A nanobody against the general stress protein CsbD

The target is the general stress protein CsbD from Myroides, possibly a single domain of it. The binder covers a patch where helices meet loops: greasy side chains lie beside acidic and polar ones, and a stretch of loop backbone is open to hydrogen bonding.

Target sequence: MNNNQRLEVVKISNWDESSKKLKEQFSQLTDVDLKYEVGRENDLLNRLEKKMNKKRSEVIDLINKYEKQSKV

The binder is a nanobody of 115 residues, numbered straight along the chain rather than by an antibody scheme.

Starting binder sequence: EVQLVESGGGLVQAGESLRLSCAASGSLSYILSMGWYRQPPGKQREGVAAIPDFLGIVYAESVKGRFAISKANAKNTVYLQMNSLRPEDTAVYYCKVVDNSGDYWGQGTQVTVSS

This is the structural model for those sequences.
């Protein structure tokens, strides 16, 4: 039973800002597509690749770019 | 095939420290996160700490300020420094690696904190 994984380490404020920027650039993305659970990164990236029609490396590059912008 | 080797567990008294390590080897493609989970006696497994590749380090509230997670990328190794241990930290501790090729779990290492 994996309910504990969604409870323990989930409050990631950096992702809220990065996911907001992704939604702004890619209006087809929904909150469900952007739901991030630590430990389930493959599921997140699979959804984003499909919805954004991008390679995984391109998706990761965008996430990293927005994370750096949000640290200021 | 990917293999995780955990070490560093044991029996300690309350207030003491332990350092866990977990070395990943094998056919890793791209590590997306490394972290530690624990299963206390008679309870469900719970997250302790993680280092996601593109997010900041995350801790469970119960361990903040006492535990520190770190990694050595050249060795594909993640560490958990556990300070100020309490009896409620008693659990089997599991390393988890999320890689592009899949999720991998260590076999677990027992940590027992006596009062």
């Amino acid at each position: 039973m994996n309910n504990n994984q969604r409870l323990e380490v989930v409050k990631i404020s950096n992702w809220d800002e990065s996911s907001k920027k992704l939604k702004e650039q890619f209006s087809q993305l929904t909150d469900v597509d952007l739901k991030y659970e630590v430990g389930r990164e493959n599921d997140l990236l699979n959804r984003l690749e499909k919805k954004m029609n991008k390679k995984r490396s391109e998706v990761i590059d965008l996430i990293n770019k927005y994370e750096k912008q949000s640290k200021v | 095939e990917v293999q995780l080797v955990e070490s560093g567990g044991g029996l300690v008294q309350a207030g003491e420290s332990l350092r866990l390590s977990c070395a990943a080897s094998g056919s890793l493609s791209y590590i997306l996160s490394m972290g530690w989970y624990r299963q206390p006696p008679g309870k469900q497994r719970e997250g302790v700490a993680a280092i996601p590749d593109f997010l900041g380090i995350v801790y469970a509230e119960s361990v903040k300020g006492r535990f520190a997670i770190s990694k050595a990328n050249a060795k594909n190794t993640v560490y958990l420094q556990m300070n100020s241990l309490r009896p409620e930290d008693t659990a089997v501790y599991y390393c988890k690696v999320v890689d592009n090729s899949g999720d991998y779990w260590g076999q677990g290492t027992q940590v027992t904190v006596s009062s």

In the starting model, CDR1 and CDR2 of the binder cover the target's helix residues W15, E41, N42, L45, I60 and I63 and its loop residues I12, Y36 and V38, while CDR3 reaches G39, N42 and R56. Structures and outcomes here are all computed by a prediction model; no experiment has confirmed any of them. Each trial alters the best design so far.

1. Q: L55M + V58T + V98A alters two CDR2 residues and one in CDR3. On the target, L55 touches I12, W15 and Y36, V58 touches I12, and V98 touches G39. What do the changes do?
A: Predicted affinity increases by a large margin, and this becomes the best design so far. The binder shifts on the target: M55 now meets W15, Y36 and E67, T58 hydrogen-bonds to Y36, and A98 has no steady contact. Elsewhere, the side chain of Y37 gains a hydrogen bond to the backbone of G39. T58's polar group probably helps, but the three changes can't be separated.

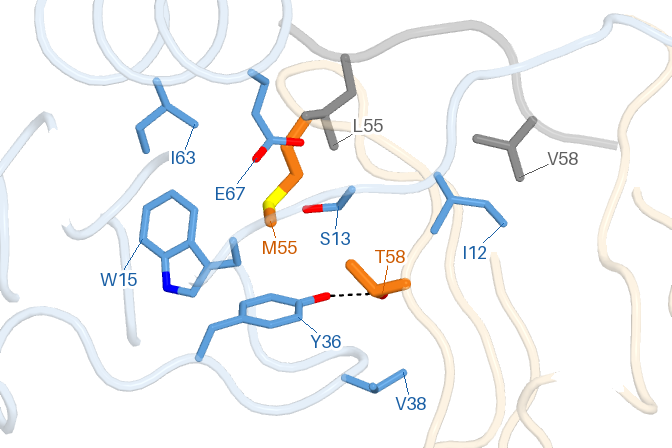
Close-up of L55M and V58T with target residues including I12, W15, Y36 and E67; the old side chains are gray, the new ones orange and the target's residues blue. Dashes in these pictures mark polar contacts in a single prediction; some don't hold up in repeat predictions, and the text doesn't count them.

2. Q: D53S + D99T replaces two acidic residues. D53 in CDR2 has no steady target contact; D99 in CDR3 hydrogen-bonds to N42 through its own backbone. Does losing two charges matter?
A: Binding is predicted to stay about the same, so the best design so far keeps D53 and D99. S53 still has no steady contact and T99 keeps the bond to N42, probably because that bond comes from the backbone and not the side chain.

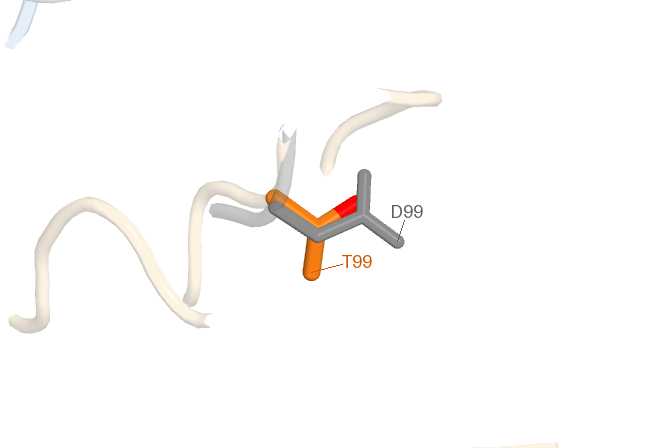
Close-up of D99T, with no target residue near enough to be drawn.

3. Q: D53G + M55Y + T58V falls entirely in CDR2. D53 has no steady contact, M55 lies against W15, Y36 and E67, and T58 hydrogen-bonds to Y36. How does the new trio fare?
A: It is predicted to impair binding severely, and the best design so far stands. The model finds no dependable placement, so there are no new contacts to read. One likely factor is that valine's side chain can't replace T58's hydrogen bond.

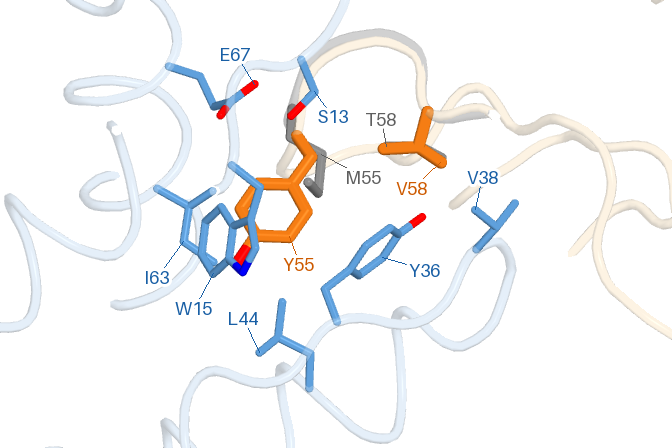
Close-up of M55Y and T58V, laid onto the earlier design's pose, with target residues including W15, Y36 and E67.

4. Q: S33Y + A50V + D99H touches all three loops. S33 in CDR1 hydrogen-bonds to E41, A50 in CDR2 sits only loosely near Y36, V38, G39 and E41, and D99 makes its backbone bond to N42. What follows?
A: Predicted affinity decreases sharply, and the changes are dropped. The variant has no trustworthy pose. Tyrosine is much larger than serine, so crowding near E41 is a plausible cause, though the other two changes may share the blame.

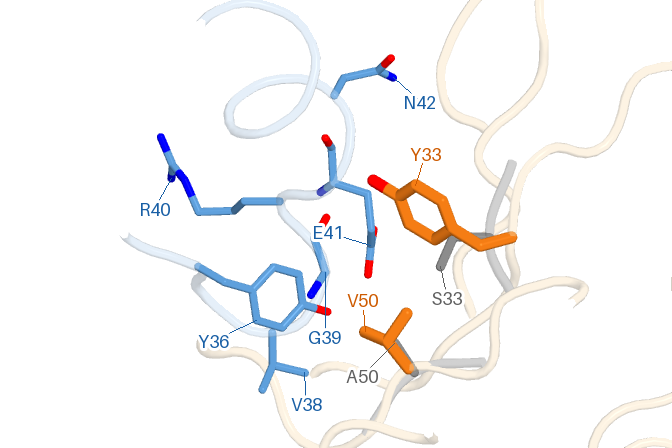
Close-up of S33Y and A50V, laid onto the earlier design's pose, with target residues including Y36, G39, E41 and N42.

5. Q: L32Q + I57A + T58V changes CDR1 and CDR2. L32 rests on E41, N42 and L45; I57 covers V10 and pairs backbone to backbone with K11 and S13; T58 bonds to Y36. Is the interface kept?
A: The set is predicted to diminish binding greatly, and the best design so far is unchanged. No contacts can be assigned with confidence. Alanine offers V10 less nonpolar surface than isoleucine, which may contribute.

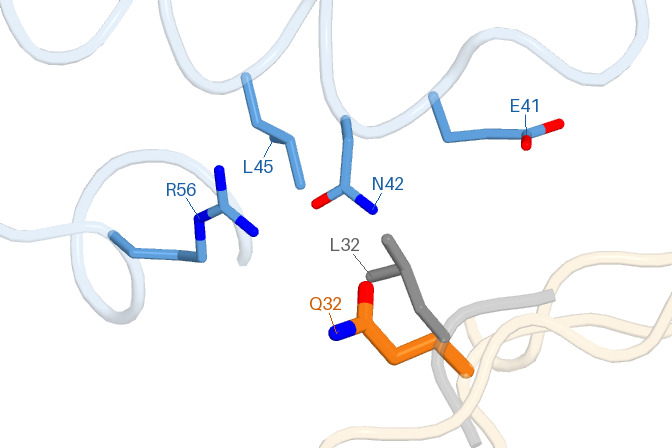
Close-up of L32Q, laid onto the earlier design's pose, with target residues E41, N42, L45 and R56.

6. Q: L32S + K96T + D99Y joins one CDR1 change to two in CDR3. L32 rests on E41, N42 and L45, the side chain of K96 hydrogen-bonds to the backbone of G39, and D99 bonds to N42 through its backbone. What is the effect?
A: Binding is predicted to suffer badly, so none of the three is kept. The model can't place the variant reliably. Serine is small and polar, and probably gives L45 a poorer partner than leucine did; the trial doesn't isolate that effect.

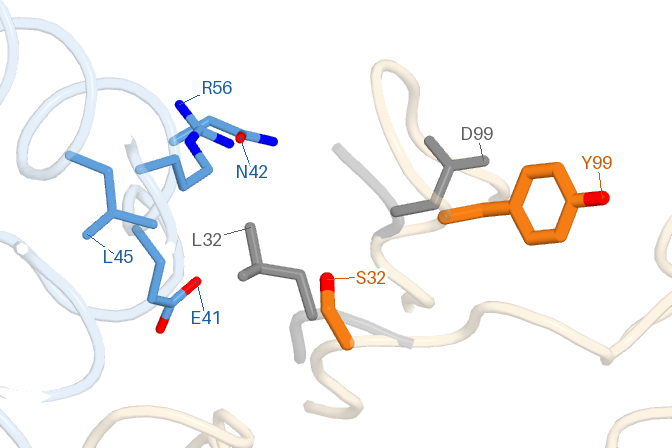
Close-up of L32S and D99Y, laid onto the earlier design's pose, with target residues E41, N42, L45 and R56.

7. Q: M55A + T58V + A98V shortens one CDR2 side chain and returns two positions to their starting residues. M55 touches W15, Y36 and E67, T58 bonds to Y36, and A98 has no steady contact. Where does this lead?
A: Predicted affinity decreases, and the best design so far remains. The binder shifts again: A55 meets I12, V58 meets L7 and V98 meets G39, while Y37 loses its bond to G39. Alanine is probably too short to replace methionine's contacts.

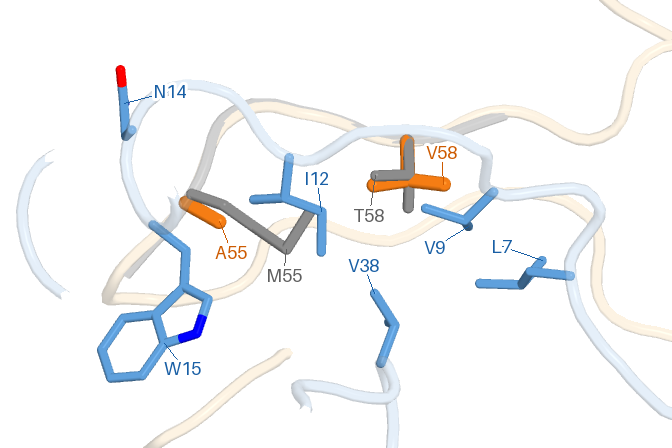
Close-up of M55A and T58V, with the old binder laid onto the new pose and target residues including L7, I12 and W15.

8. Q: P52H + M55S + K96Q covers CDR2 and CDR3. P52 sits against E41, M55 against W15, Y36 and E67, and K96's side chain bonds to the backbone of G39. How does binding respond?
A: The trio is predicted to impair binding heavily and isn't carried forward. Its pose is too uncertain to list contacts. Serine is shorter and more polar than methionine, a likely handicap beside W15.

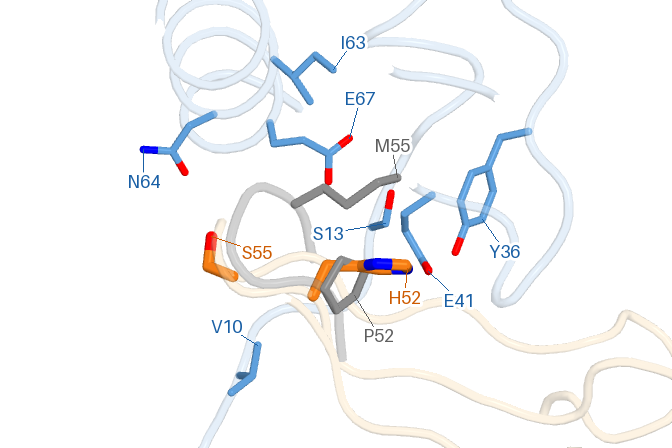
Close-up of M55S and P52H, laid onto the earlier design's pose, with target residues including Y36, E41, I63 and E67.

9. Q: G56Q + T58W + S101T enlarges three side chains. In CDR2, G56 hydrogen-bonds to E67 through its backbone and T58 bonds to Y36; S101 in CDR3 has no steady contact. Is there room?
A: Predicted affinity decreases by a wide margin, leaving the best design so far in place. The model commits to no pose. Tryptophan is far bulkier than threonine, so a poor fit at 58 is a reasonable guess, but not a proven one.

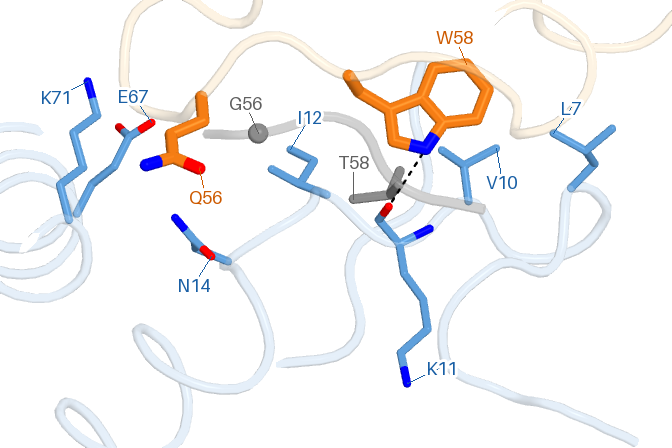
Close-up of G56Q and T58W with target residues including V10, K11, I12 and E67.

10. Q: F54L + I57T + Y59I stays within CDR2. F54 sits among E41, L45, I60 and I63, I57 covers V10 and pairs with the backbone of K11 and S13, and Y59 touches I12. Do the replacements serve as well?
A: They are predicted to diminish binding strongly, and the earlier residues stay. No new contacts can be trusted. Leucine is nonpolar but lacks phenylalanine's broad aromatic ring, which may matter among these target residues.

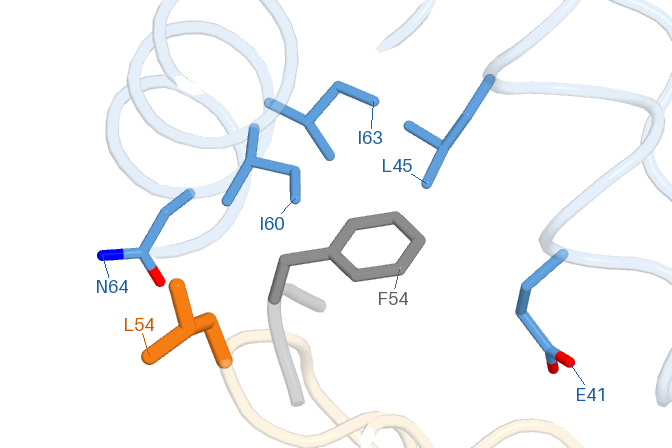
Close-up of F54L, laid onto the earlier design's pose, with target residues E41, L45, I60, I63 and N64.

11. Q: L32V + M34I + D99T alters CDR1 and CDR3. L32 rests on E41, N42 and L45, M34 has no steady contact, and D99 bonds to N42 through its backbone. What changes?
A: The set is predicted to improve binding, and it becomes the best design so far. V32 now rests mainly on N42, I34 still has no steady contact, and T99 keeps the backbone bond. These contacts don't explain the gain, and no single change can claim it.

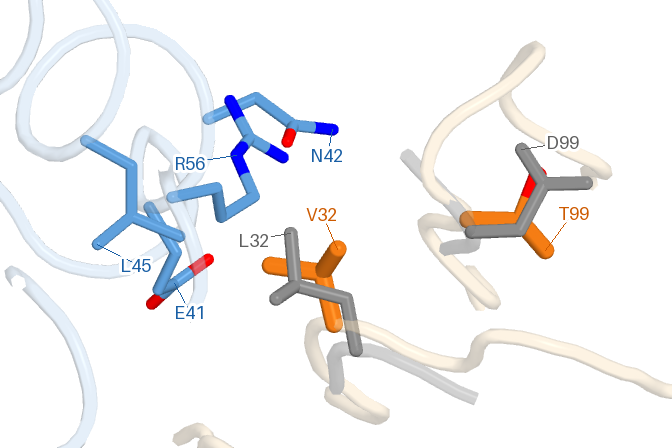
Close-up of L32V and D99T with target residues E41, N42, L45 and R56.

12. Q: V32H + F54L + T58M changes one CDR1 and two CDR2 residues. V32 rests on N42, F54 on E41, L45, I60 and I63, and T58 bonds to Y36. Does the interface hold?
A: Binding is predicted to be much weaker, so the best design so far stands. The variant's placement is unreliable. Methionine can't supply the hydrogen bond that threonine's side chain offers, one possible reason among three changes.

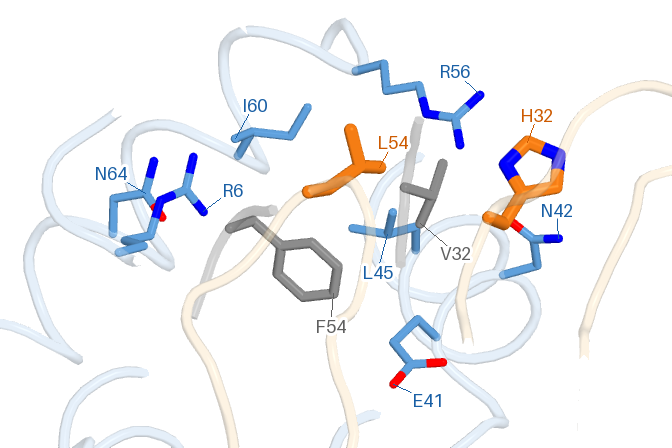
Close-up of F54L and V32H with target residues including E41, N42, L45 and I60.

13. Q: F54N + Y59F + A98D spans CDR2 and CDR3. F54 sits among E41, L45, I60 and I63, Y59 touches I12, and A98 only grazes N42. What does the model predict?
A: Predicted affinity decreases steeply, and the changes are set aside. No firm pose emerges. Asparagine is polar and poorly suited to the greasy L45, I60 and I63, which probably accounts for part of the loss.

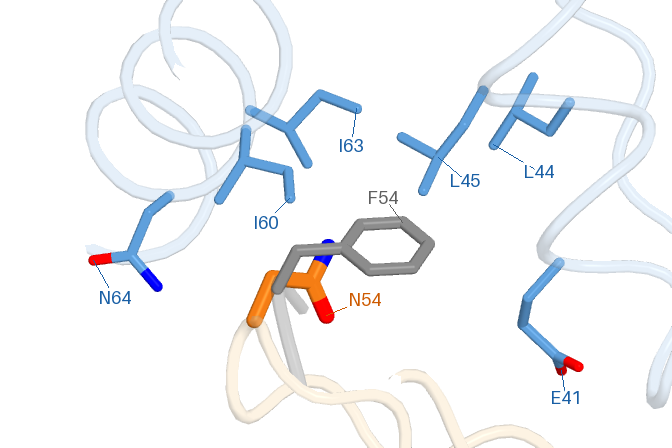
Close-up of F54N, laid onto the earlier design's pose, with target residues including E41, L45, I60 and I63.

14. Q: S33N + F54M + G56T again mixes CDR1 and CDR2. S33 hydrogen-bonds to E41, F54 sits among E41, L45, I60 and I63, and G56 bonds to E67 through its backbone. How does this combination do?
A: It is predicted to impair binding by a large amount, and the best design so far is kept. The model gives no contacts worth reading. Methionine is nonpolar but not aromatic, so the missing ring at 54 may be part of the cause.

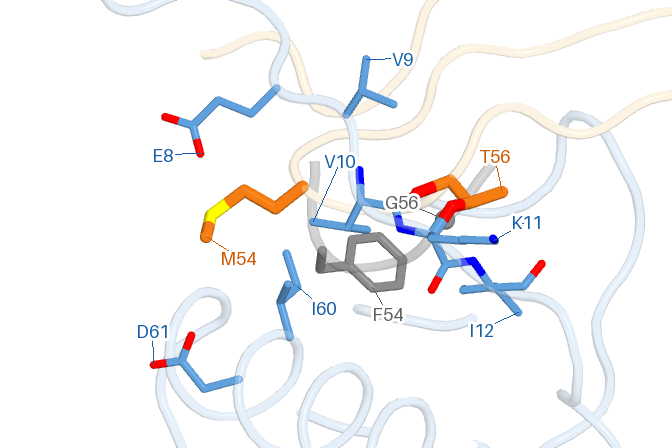
Close-up of F54M and G56T with target residues including V10, K11, I12 and I60.

15. Q: V32L + M55I + T58P restores leucine at 32 and changes two CDR2 residues. V32 rests on N42, M55 on W15, Y36 and E67, and T58 bonds to Y36. What is the result?
A: The prediction is a large drop in binding, and nothing is carried forward. The pose can't be relied on. Proline's side chain has no group to hydrogen-bond with Y36, a likely weakness, though the trial leaves each change's share open.

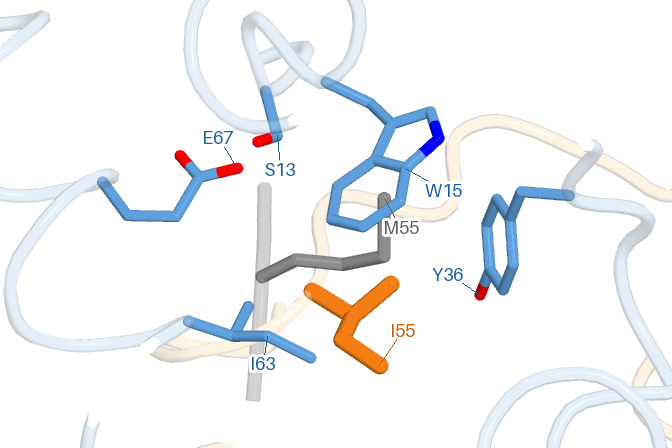
Close-up of M55I with target residues S13, W15, Y36, I63 and E67.

16. Q: S33N + P52R + I57S puts new polar groups at three positions. S33 hydrogen-bonds to E41, P52 sits against E41, and I57 covers V10 while pairing with the backbone of K11 and S13. Does added polarity suit the site?
A: Predicted affinity decreases greatly, and the best design so far is unchanged. No settled pose appears. Serine is small and polar, probably a poor match for V10; a positive arginine near the acidic E41 doesn't rescue the set.

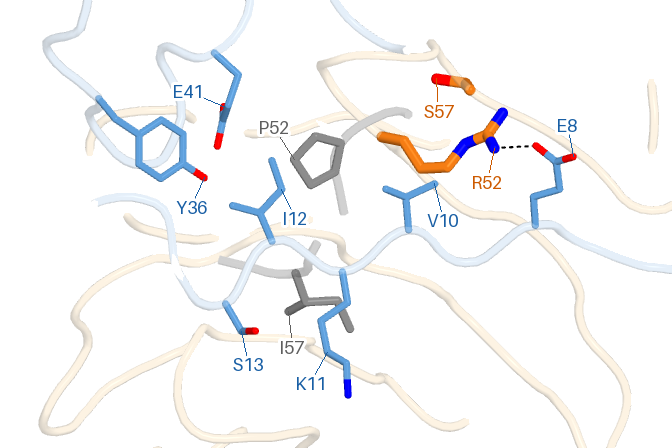
Close-up of P52R and I57S with target residues including V10, K11, S13 and E41.

17. Q: D53S + K96T removes one negative and one positive charge. D53 in CDR2 has no steady contact, and the side chain of K96 in CDR3 hydrogen-bonds to the backbone of G39. Can the design spare them?
A: The pair is predicted to boost binding, and it becomes the best design so far. Neither S53 nor T96 has a steady contact, and K96's bond to G39 is gone. The contacts therefore don't explain the gain.

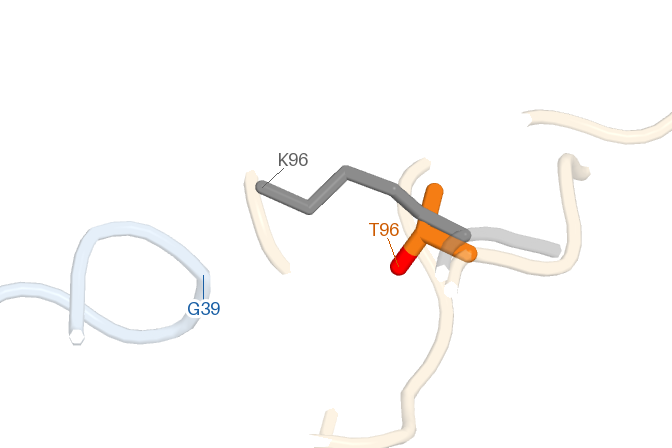
Close-up of K96T with target residue G39.

The overall best is the design from trial 17, with a predicted affinity far above the start's. It carries L32V, M34I, D53S, L55M, V58T, K96T, V98A and D99T.

Final binder sequence: EVQLVESGGGLVQAGESLRLSCAASGSLSYIVSIGWYRQPPGKQREGVAAIPSFMGITYAESVKGRFAISKANAKNTVYLQMNSLRPEDTAVYYCTVATNSGDYWGQGTQVTVSS

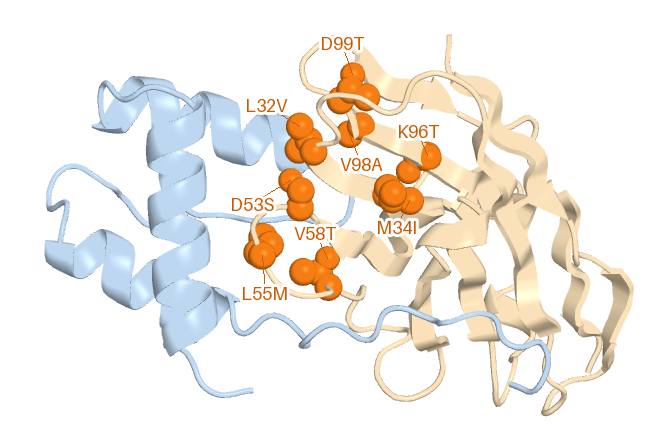
The whole final complex, with the target in pale blue, the binder in pale orange and the side chains that differ from the start as orange spheres.

What does this target want from a binder? The predictions favor a CDR2 that carries most of the interface. Position 54 favors phenylalanine against E41, L45, I60 and I63: leucine, methionine and asparagine all appear only in sets that fall far behind. Position 55 favors methionine, long and nonpolar, beside W15, Y36 and E67, over the tyrosine, alanine, serine and isoleucine tried. Position 58 favors threonine, which can hydrogen-bond to Y36. At 57, isoleucine over V10 is safer than alanine, threonine or serine, and glycine at 56, tyrosine at 59 and proline at 52 are also best left alone.

In CDR1, the predictions favor a small serine at 33, bonded to E41, and a compact nonpolar valine at 32; glutamine, serine and histidine there occur only in failing sets. CDR3 is more forgiving in places. Threonine works at 99, where the backbone makes the bond to N42, and at 96, even without a bond to G39, though each also has failing company elsewhere.

What to avoid, then, is polar or shortened side chains at the greasy CDR2 contacts, and bulk where serine 33 and glycine 56 sit. Because every trial combines changes, these remain modelled tendencies rather than isolated effects.